# Designing a nanobody against a DUF5615 domain-containing protein

The surface this nanobody covers is made mostly of loops, with a few helices alongside, and it mixes acidic, basic and nonpolar side chains. It belongs to a DUF5615 domain-containing protein from the PVC group, and the sequence shown may be just one domain. Structures and outcomes here are all computed, with each binding change reflecting how a prediction model rates the variant's interface.

Target sequence: MKKVLIDECLPRRLIRDLHHYHVSTVPQRGWAGKKDSELLELASAEFDVFVTLDSNLAFQQNVSLLSLGIVVMHVKSSRYESLQPLIPSLVSTIENSVPGTVSDIG

Starting nanobody: QVQLVESGGGSVQPGESLRLSCQASGRDFSLFQMAWYRQAPGKQRELVARIARSGRASYGDSAWGRFTISRDNTRNTVYLQMTSLNVEDTAVYYCNGERWDEDDPDVEEEYWGRGTQVTVSS

Predicted starting complex, target first:
Amino acid sequence: MKKVLIDECLPRRLIRDLHHYHVSTVPQRGWAGKKDSELLELASAEFDVFVTLDSNLAFQQNVSLLSLGIVVMHVKSSRYESLQPLIPSLVSTIENSVPGTVSDIG
Amino acid sequence: QVQLVESGGGSVQPGESLRLSCQASGRDFSLFQMAWYRQAPGKQRELVARIARSGRASYGDSAWGRFTISRDNTRNTVYLQMTSLNVEDTAVYYCNGERWDEDDPDVEEEYWGRGTQVTVSS
């Protein structure tokens, strides 16, 4: 069962749609506000997939060296209502995620 | 209820800088995730920058490297410092605030300002 970390920019309600996985949020882990490099290092140690809205993350970090798969959601708003149409794609992408890759949905 | 009021827009020449401000009225500003969006004529509204409750910032592709979002929770204000402006930055810039209840994730609040015009022309 994959372990999934949800970035702080995403609503906690998203957890309920991912009930087939072990899901935590960045705030639940006490990692809110950490710099991108530190956050990814911590996430790689404990999680298989990181879900975020930050489309620039791959440009700033060498993701290919991480044991972590990154999923970037492309939405016009971080509200749950805007995320709902993408949930089937999110689940499929998490299931097929490969370490060191970045997947874009939306 | 929360109201968001943008200011600092105006006309500038390419290469110049502007600082936008968004003043929030109401309580609990520190609990909001804040953002700047923009909409140019004939285009869809796009994210410029987002700042989490924690102060962690992220940027849309058009803003990365040139713009800086920041917040001052004591003044209930979020800022967008824009540098190296070009004609493609001409748009109405909107302030956005979002929060959700930590105990009830079904409860969400979202607020938009009316926007401030930024015009970059020679």

Residues are numbered sequentially along each chain, without an antibody numbering scheme. Every substitution is in the binder, and each variant is compared with its parent, the leading design at that point.

## Variant 1

What happens when CDR2 changes arginine 56 to lysine?

Result: The substitution is predicted to boost binding. Arginine forms salt bridges with target Asp7, Glu8 and Asp36. Lysine keeps only the Asp36 bridge but adds a hydrogen bond to the target's Lys34 backbone. Elsewhere, binder Glu102 pairs with target Arg12. These additions may outweigh the lost bridges, and Lys56 is carried forward.

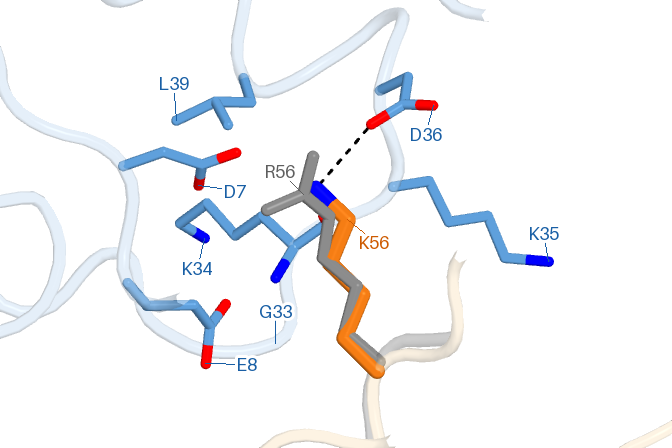
Arginine 56 to lysine near target Asp7, Glu8, Lys34 and Asp36, with the old side chain gray, the new one orange and target residues blue. Dashes in these pictures mark polar contacts in a single prediction; the discussion ignores those that don't recur across predictions.

## Variant 2

What follows from arginine 50 to glutamate in CDR2, together with proline 105 to serine in CDR3?

Result: This variant ranks higher. Arg50 only grazes the target, whereas glutamate accepts a hydrogen bond from target Ser78. Serine gives up proline's close fit against target Arg13 and Arg16. The binder also settles differently: its Gln33 loses its hydrogen bonds, while framework Tyr37 bonds to target Ser77 and framework Leu47 to the target's Lys76 backbone. Neither substitution can be credited alone, and both enter the parent.

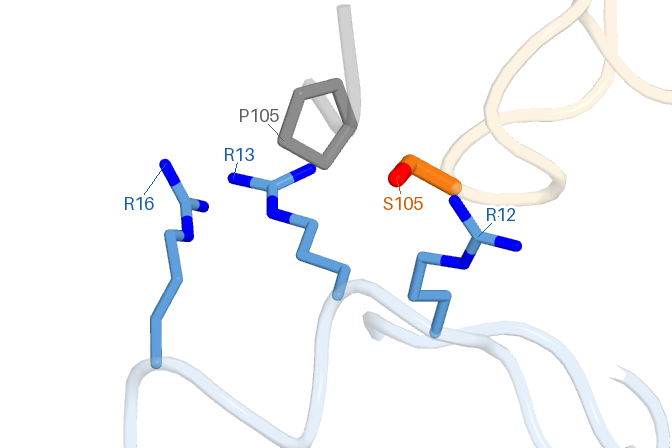
Proline 105 to serine, with target Arg12, Arg13 and Arg16.

## Variant 3

How does CDR3 respond to aspartate 104 to valine plus glutamate 110 to aspartate?

Result: The pair is computed to be unfavorable. Valine loses the backbone hydrogen bond that Asp104 makes with target Arg12, while the shorter acid at 110 still pairs with target Arg79. Binder Asp106 also comes near target Glu81, so repulsion between like charges may contribute. The parent is unchanged.

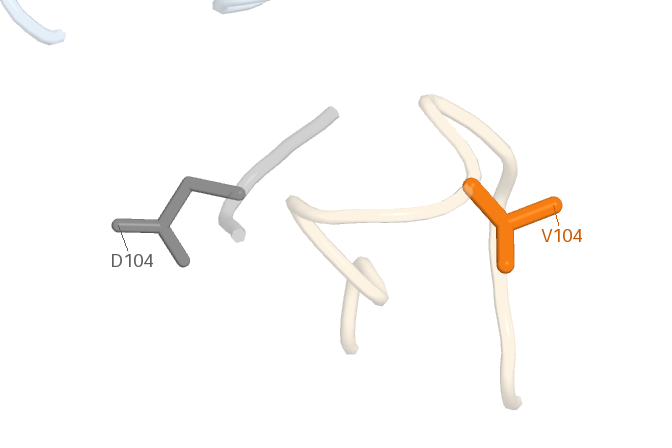
Aspartate 104 to valine, with the old binder laid onto the new pose and no target residue near enough to draw.

## Variant 4

What is the effect of glutamine 33 to asparagine in CDR1, combined with lysine 56 to arginine?

Result: Predicted binding gets a boost. Gln33 only brushes the target, and the shorter asparagine makes no lasting contact. Arginine's broad charged group bridges target Asp7, Glu8 and Asp36, this time while also bonding to the target's Lys34 backbone. Binder Ala52 and Trp100 gain contacts with target Glu8 and Leu10, respectively.

Arginine thus combines the polar contacts seen on both sides of variant 1. That may explain the gain, although Asn33 could contribute. This variant becomes the parent.

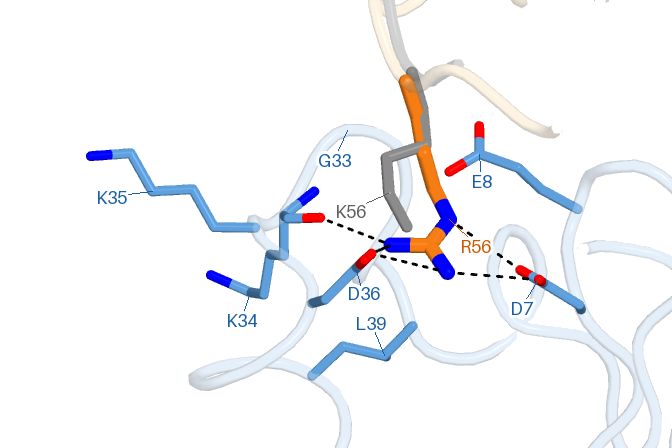
Lysine 56 to arginine, with target Asp7, Glu8, Lys34 and Asp36.

## Variant 5

Where do serine 58 to asparagine in CDR2 and aspartate 104 to asparagine in CDR3 leave the design?

Result: It ranks far lower. Asn58 still lies against target Cys9 and Asp54, and Asn104 keeps the backbone bond to target Arg12. Binder Ala52 loses touch with target Glu8, but the contacts do not explain so large a drop. Both substitutions are discarded.

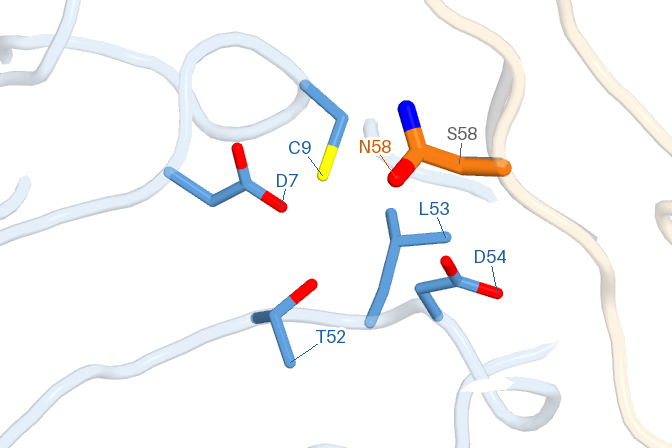
Serine 58 to asparagine, with target Cys9, Leu53 and Asp54.

## Variant 6

What comes of serine 54 to tyrosine in CDR2 alongside aspartate 106 to glycine in CDR3?

Result: Together they are predicted to diminish binding sharply. In the parent, Ser54 hydrogen-bonds to target Glu8 and the target's Gly33 backbone, and Asp106 pairs with target Arg13. The variant cannot be placed reliably, so its contacts are unknown. A bulky ring replacing a small hydroxyl side chain, or the missing charge, could be responsible. The parent stays.

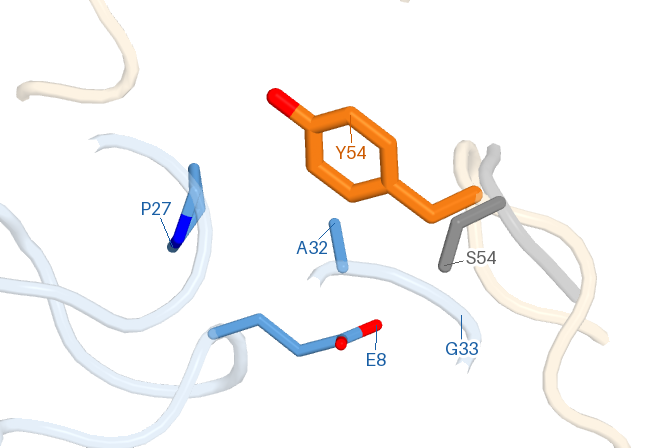
Serine 54 to tyrosine, with target Glu8, Pro27, Ala32 and Gly33.

## Variant 7

What does alanine 52 to leucine do in CDR2?

Result: This single substitution is computed to be strongly unfavorable. Leucine touches target Glu8 as alanine does, but binder Ser54 and Arg56 lose their hydrogen bonds to the backbone of target Gly33 and Lys34. The extra bulk probably props CDR2 away from that loop. Ala52 is retained.

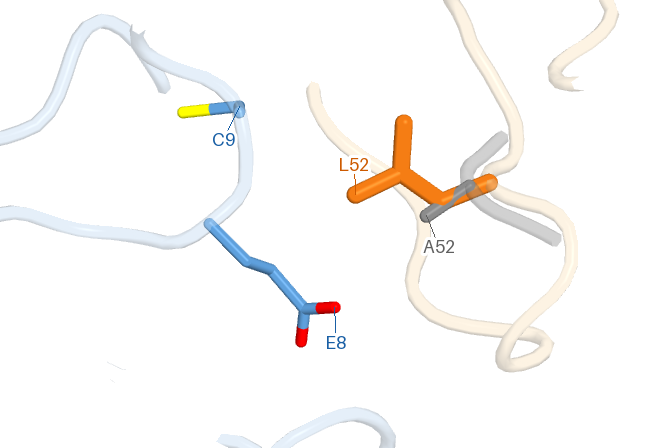
Alanine 52 to leucine, with target Glu8 and Cys9.

## Variant 8

How does the binder fare with glutamate 50 to arginine and, in CDR3, valine 107 to isoleucine?

Result: The combination ranks much lower. Arginine loses glutamate's hydrogen bond to target Ser78. Isoleucine keeps valine's contact with target Arg79, bonds to that residue through its backbone and reaches target Ser78. Meanwhile, framework Tyr37, Gln44 and Glu46 lose contacts with target Ser77 and Lys76, including a salt bridge. A loosened framework may be the cost, but either substitution could cause it, and neither is kept.

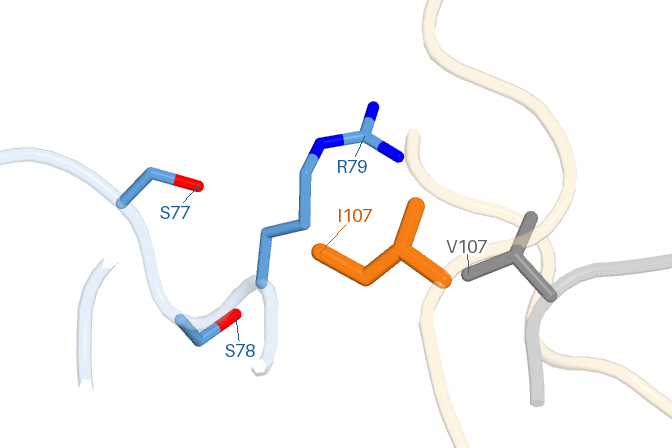
Valine 107 to isoleucine, with target Ser77, Ser78 and Arg79.

## Variant 9

What changes with serine 105 to aspartate?

Result: Aspartate is predicted to diminish binding. It rests against target Arg13, which serine only skims, but forms no salt bridge. The neighboring binder Asp104 loses its backbone bond to target Arg12. Another acid in this already acidic loop may alter its shape, though the contacts leave the cause open. Ser105 remains.

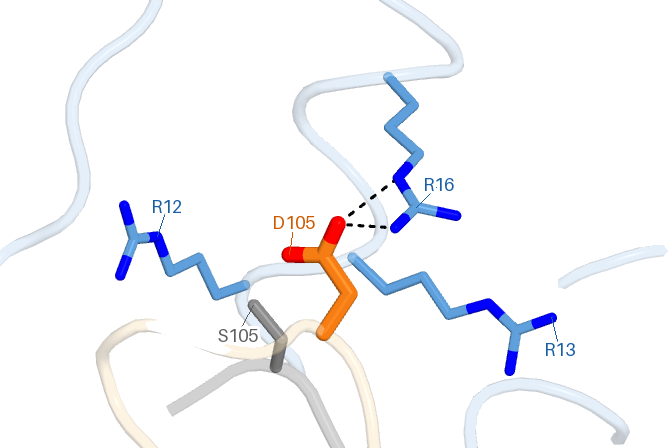
Serine 105 to aspartate, with target Arg12, Arg13 and Arg16.

## Variant 10

What is the outcome of aspartate 103 to glutamate in CDR3?

Result: The variant ranks about level with the parent. Either acid makes only glancing contact with target Arg12. Binder Asp104 trades its backbone bond from target Arg12 to Arg13 and pairs with target Arg16, while binder Glu102 takes up a bond to Arg12. The loop seems to have comparable ways of meeting these arginines. The parent keeps Asp103.

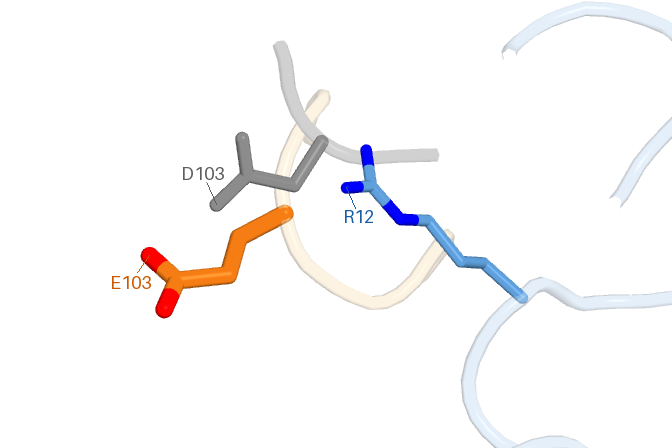
Aspartate 103 to glutamate, with target Arg12.

## Variant 11

How does serine 58 to valine compare with the parent?

Result: The substitution is computed to be roughly neutral. Valine keeps serine's contacts with target Cys9 and Asp54 and adds a nonpolar one with target Leu53. Binder Arg56 loses its bond to the target's Lys34 backbone, perhaps canceling that gain. The serine hydroxyl appears dispensable, but Ser58 stays.

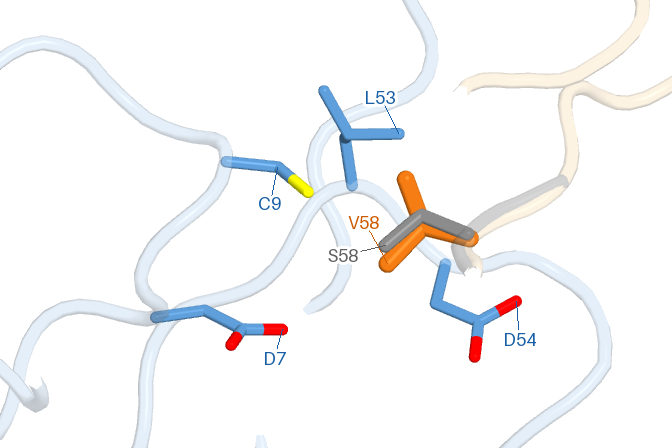
Serine 58 to valine, with target Cys9, Leu53 and Asp54.

## Variant 12

What if aspartate 103 to glutamate is paired with valine 107 to alanine?

Result: A large loss of binding is predicted. Glu103 now bonds to target Arg12 through its backbone, while binder Asp104 stops doing so. Alanine loses valine's contact with target Arg79. Since Glu103 alone is neutral, the smaller side chain at 107 is the likelier cause. The pair is set aside.

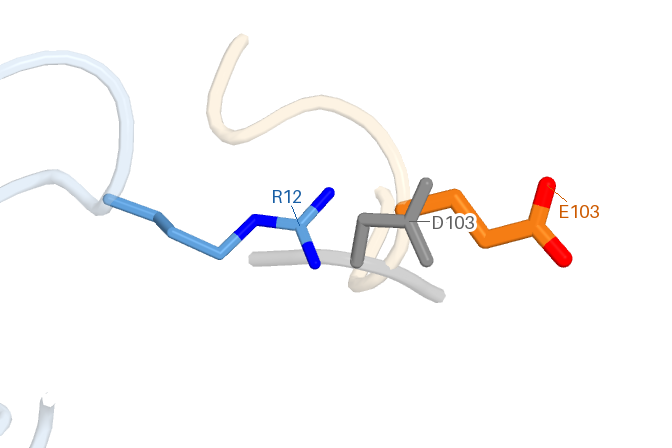
Aspartate 103 to glutamate, with target Arg12.

## Variant 13

What do serine 54 to tryptophan and aspartate 103 to tyrosine do together?

Result: They are computed to be unfavorable. Tryptophan lies against target Glu8, Pro27 and Ala32 but makes neither of serine's hydrogen bonds. Tyr103, like aspartate, hardly meets target Arg12. The ring at 54 may not repay the lost polar contacts, although the two effects cannot be separated. The parent stands.

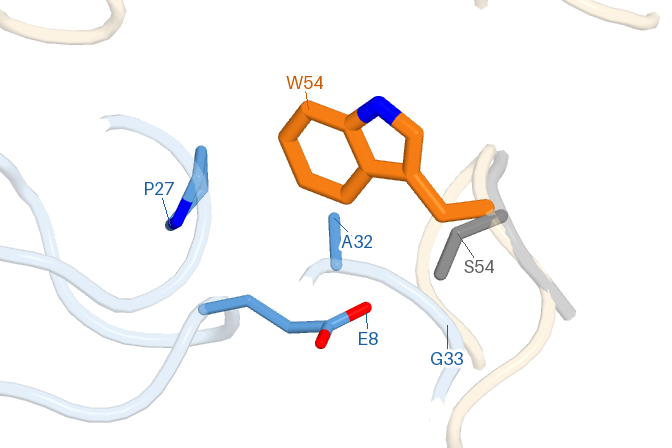
Serine 54 to tryptophan, with target Glu8, Pro27, Ala32 and Gly33.

## Variant 14

How do glutamate 98 to threonine and serine 105 to glycine, both in CDR3, affect the interface?

Result: Predicted binding is essentially unchanged. Threonine gives up the salt bridge to target Arg79, and glycine, like serine, stays at the margin near target Arg12. Binder Leu47 gains contact with target Leu53, and the backbone bond to Arg12 passes from binder Asp104 to Glu102. The lost bridge may be expendable because binder Glu110 also pairs with target Arg79. Neither substitution is adopted.

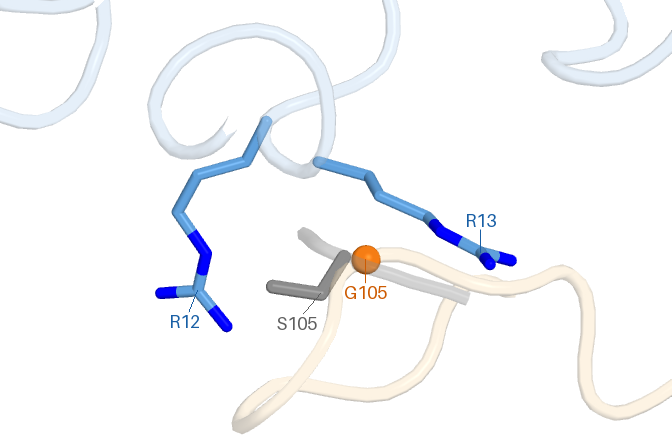
Serine 105 to glycine, with target Arg12 and Arg13.

## Variant 15

What happens with arginine 56 to tyrosine?

Result: Tyrosine ranks far below arginine, and the model finds no dependable placement for the binder. An uncharged ring cannot replace the salt bridges to target Asp7, Glu8 and Asp36. Since both lysine and arginine reach this acidic cluster, positive charge is probably what the site needs. Arg56 is kept.

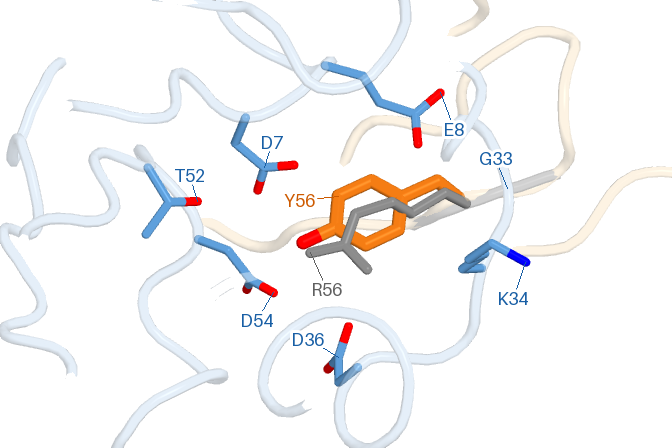
Arginine 56 to tyrosine, with the variant laid onto the parent's pose beside target Asp7, Glu8 and Asp36.

## Variant 16

What follows from valine 107 to alanine with glutamate 110 to aspartate?

Result: The pair is predicted to diminish binding. Asp110 preserves the salt bridge to target Arg79, but alanine again loses contact with that residue. Farther away, binder Arg56 loses its bridge to target Glu8, and binder Trp100 leaves target Leu10. This fits a supporting role for Val107, though the drop is milder than in variant 12. The parent is retained.

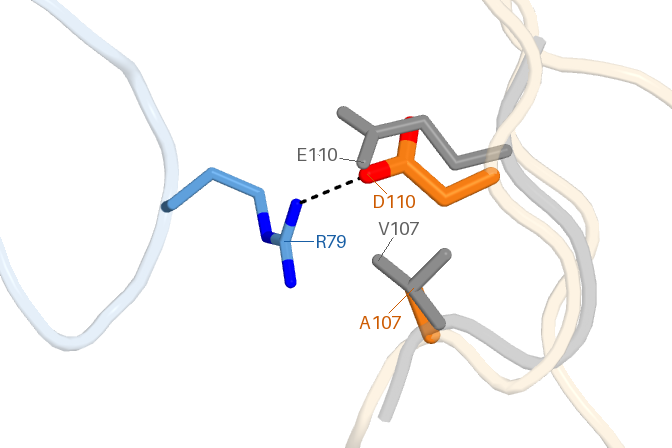
Valine 107 to alanine and glutamate 110 to aspartate, with target Arg79.

## Variant 17

How does serine 105 to proline fare alongside valine 107 to isoleucine?

Result: The computed effect is strongly unfavorable. Proline sits closer to target Arg13 than serine does, and isoleucine keeps the contact with target Arg79. Binder Gln44 loses touch with target Lys76, and binder Asp104 loses its backbone bond to target Arg12. Variants 8 and 17 share Ile107, but each also undoes half of variant 2, so blame remains uncertain. Neither substitution goes forward.

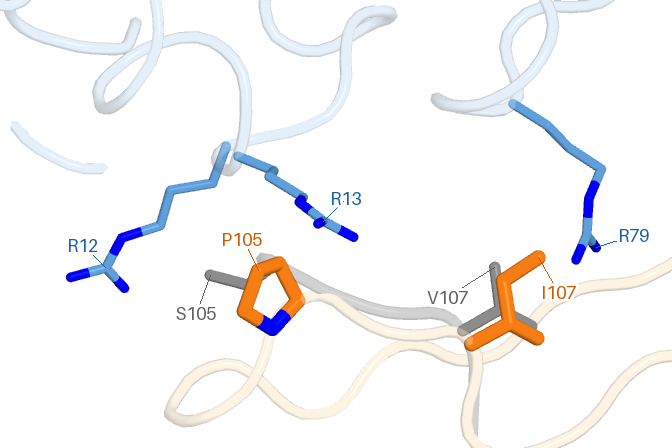
Serine 105 to proline and valine 107 to isoleucine, with target Arg12, Arg13 and Arg79.

## Variant 18

What is the effect of tyrosine 59 to proline in CDR2 with aspartate 106 to proline?

Result: This variant ranks much lower. Pro59 keeps the backbone bond to target Ser55 but loses the one to target Asp54, consistent with proline having no backbone NH to donate. Pro106 forfeits the salt bridge to target Arg13, and binder Arg56 loses its links to target Glu8 and Lys34. Either proline could be responsible, and the parent is unchanged.

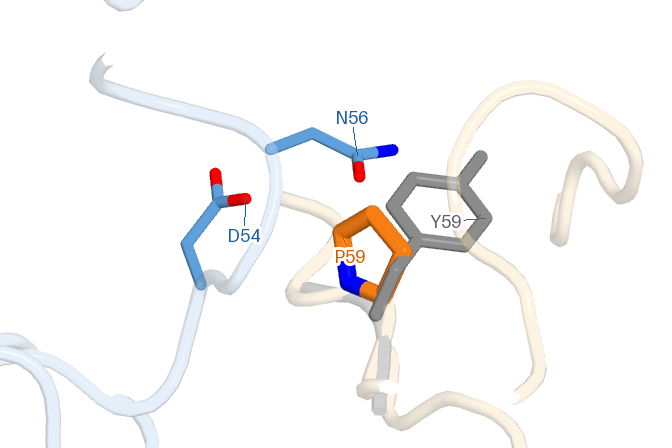
Tyrosine 59 to proline, with target Asp54 and Asn56.

## The resulting design

Variant 4 is the best overall, ranking far above the start with a confidently predicted interface. It carries glutamine 33 to asparagine, arginine 50 to glutamate and proline 105 to serine, with position 56 back at arginine.

Final nanobody: QVQLVESGGGSVQPGESLRLSCQASGRDFSLFNMAWYRQAPGKQRELVAEIARSGRASYGDSAWGRFTISRDNTRNTVYLQMTSLNVEDTAVYYCNGERWDEDDSDVEEEYWGRGTQVTVSS

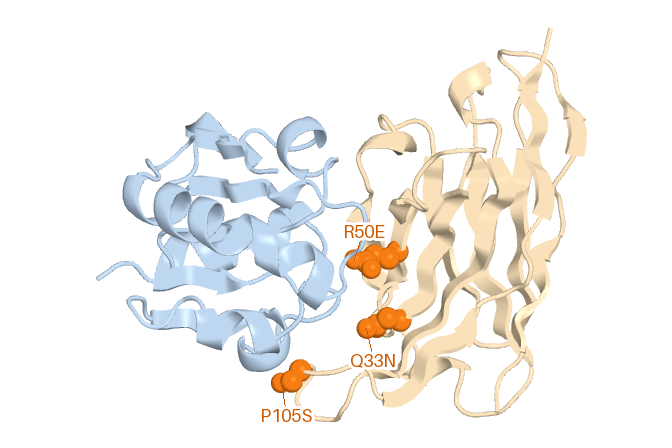
The final complex, with the target pale blue, the binder pale orange and side chains that differ from the start as orange spheres.

## What this target wants from a binder

In CDR2, the predictions favor a positive side chain at 56 facing target Asp7, Glu8 and Asp36, and a small one at 52. These have the clearest support from single substitutions. Paired substitutions suggest keeping a small hydrogen-bonding residue at 54, glutamate at 50 for target Ser78, and a backbone NH at 59. Position 58 accepts serine or valine.

In CDR3, they favor Val107 against target Arg79, an acid pairing with that same arginine, and Asp106 opposite target Arg13, though this evidence also comes from pairs. Position 103 accepts either acid, and 105 suits a small uncharged residue. The favored pose also sets binder Trp100 against target Leu10 and Pro11, and framework Tyr37, Gln44, Glu46 and Leu47 along target Lys76 and Ser77, although none of these binder positions is varied.

The predictions argue against leucine at 52, tyrosine at 56 and aspartate at 105. Less certainly, they disfavor aromatic rings at 54, alanine or isoleucine at 107, proline at 59 and removing the charge at 106.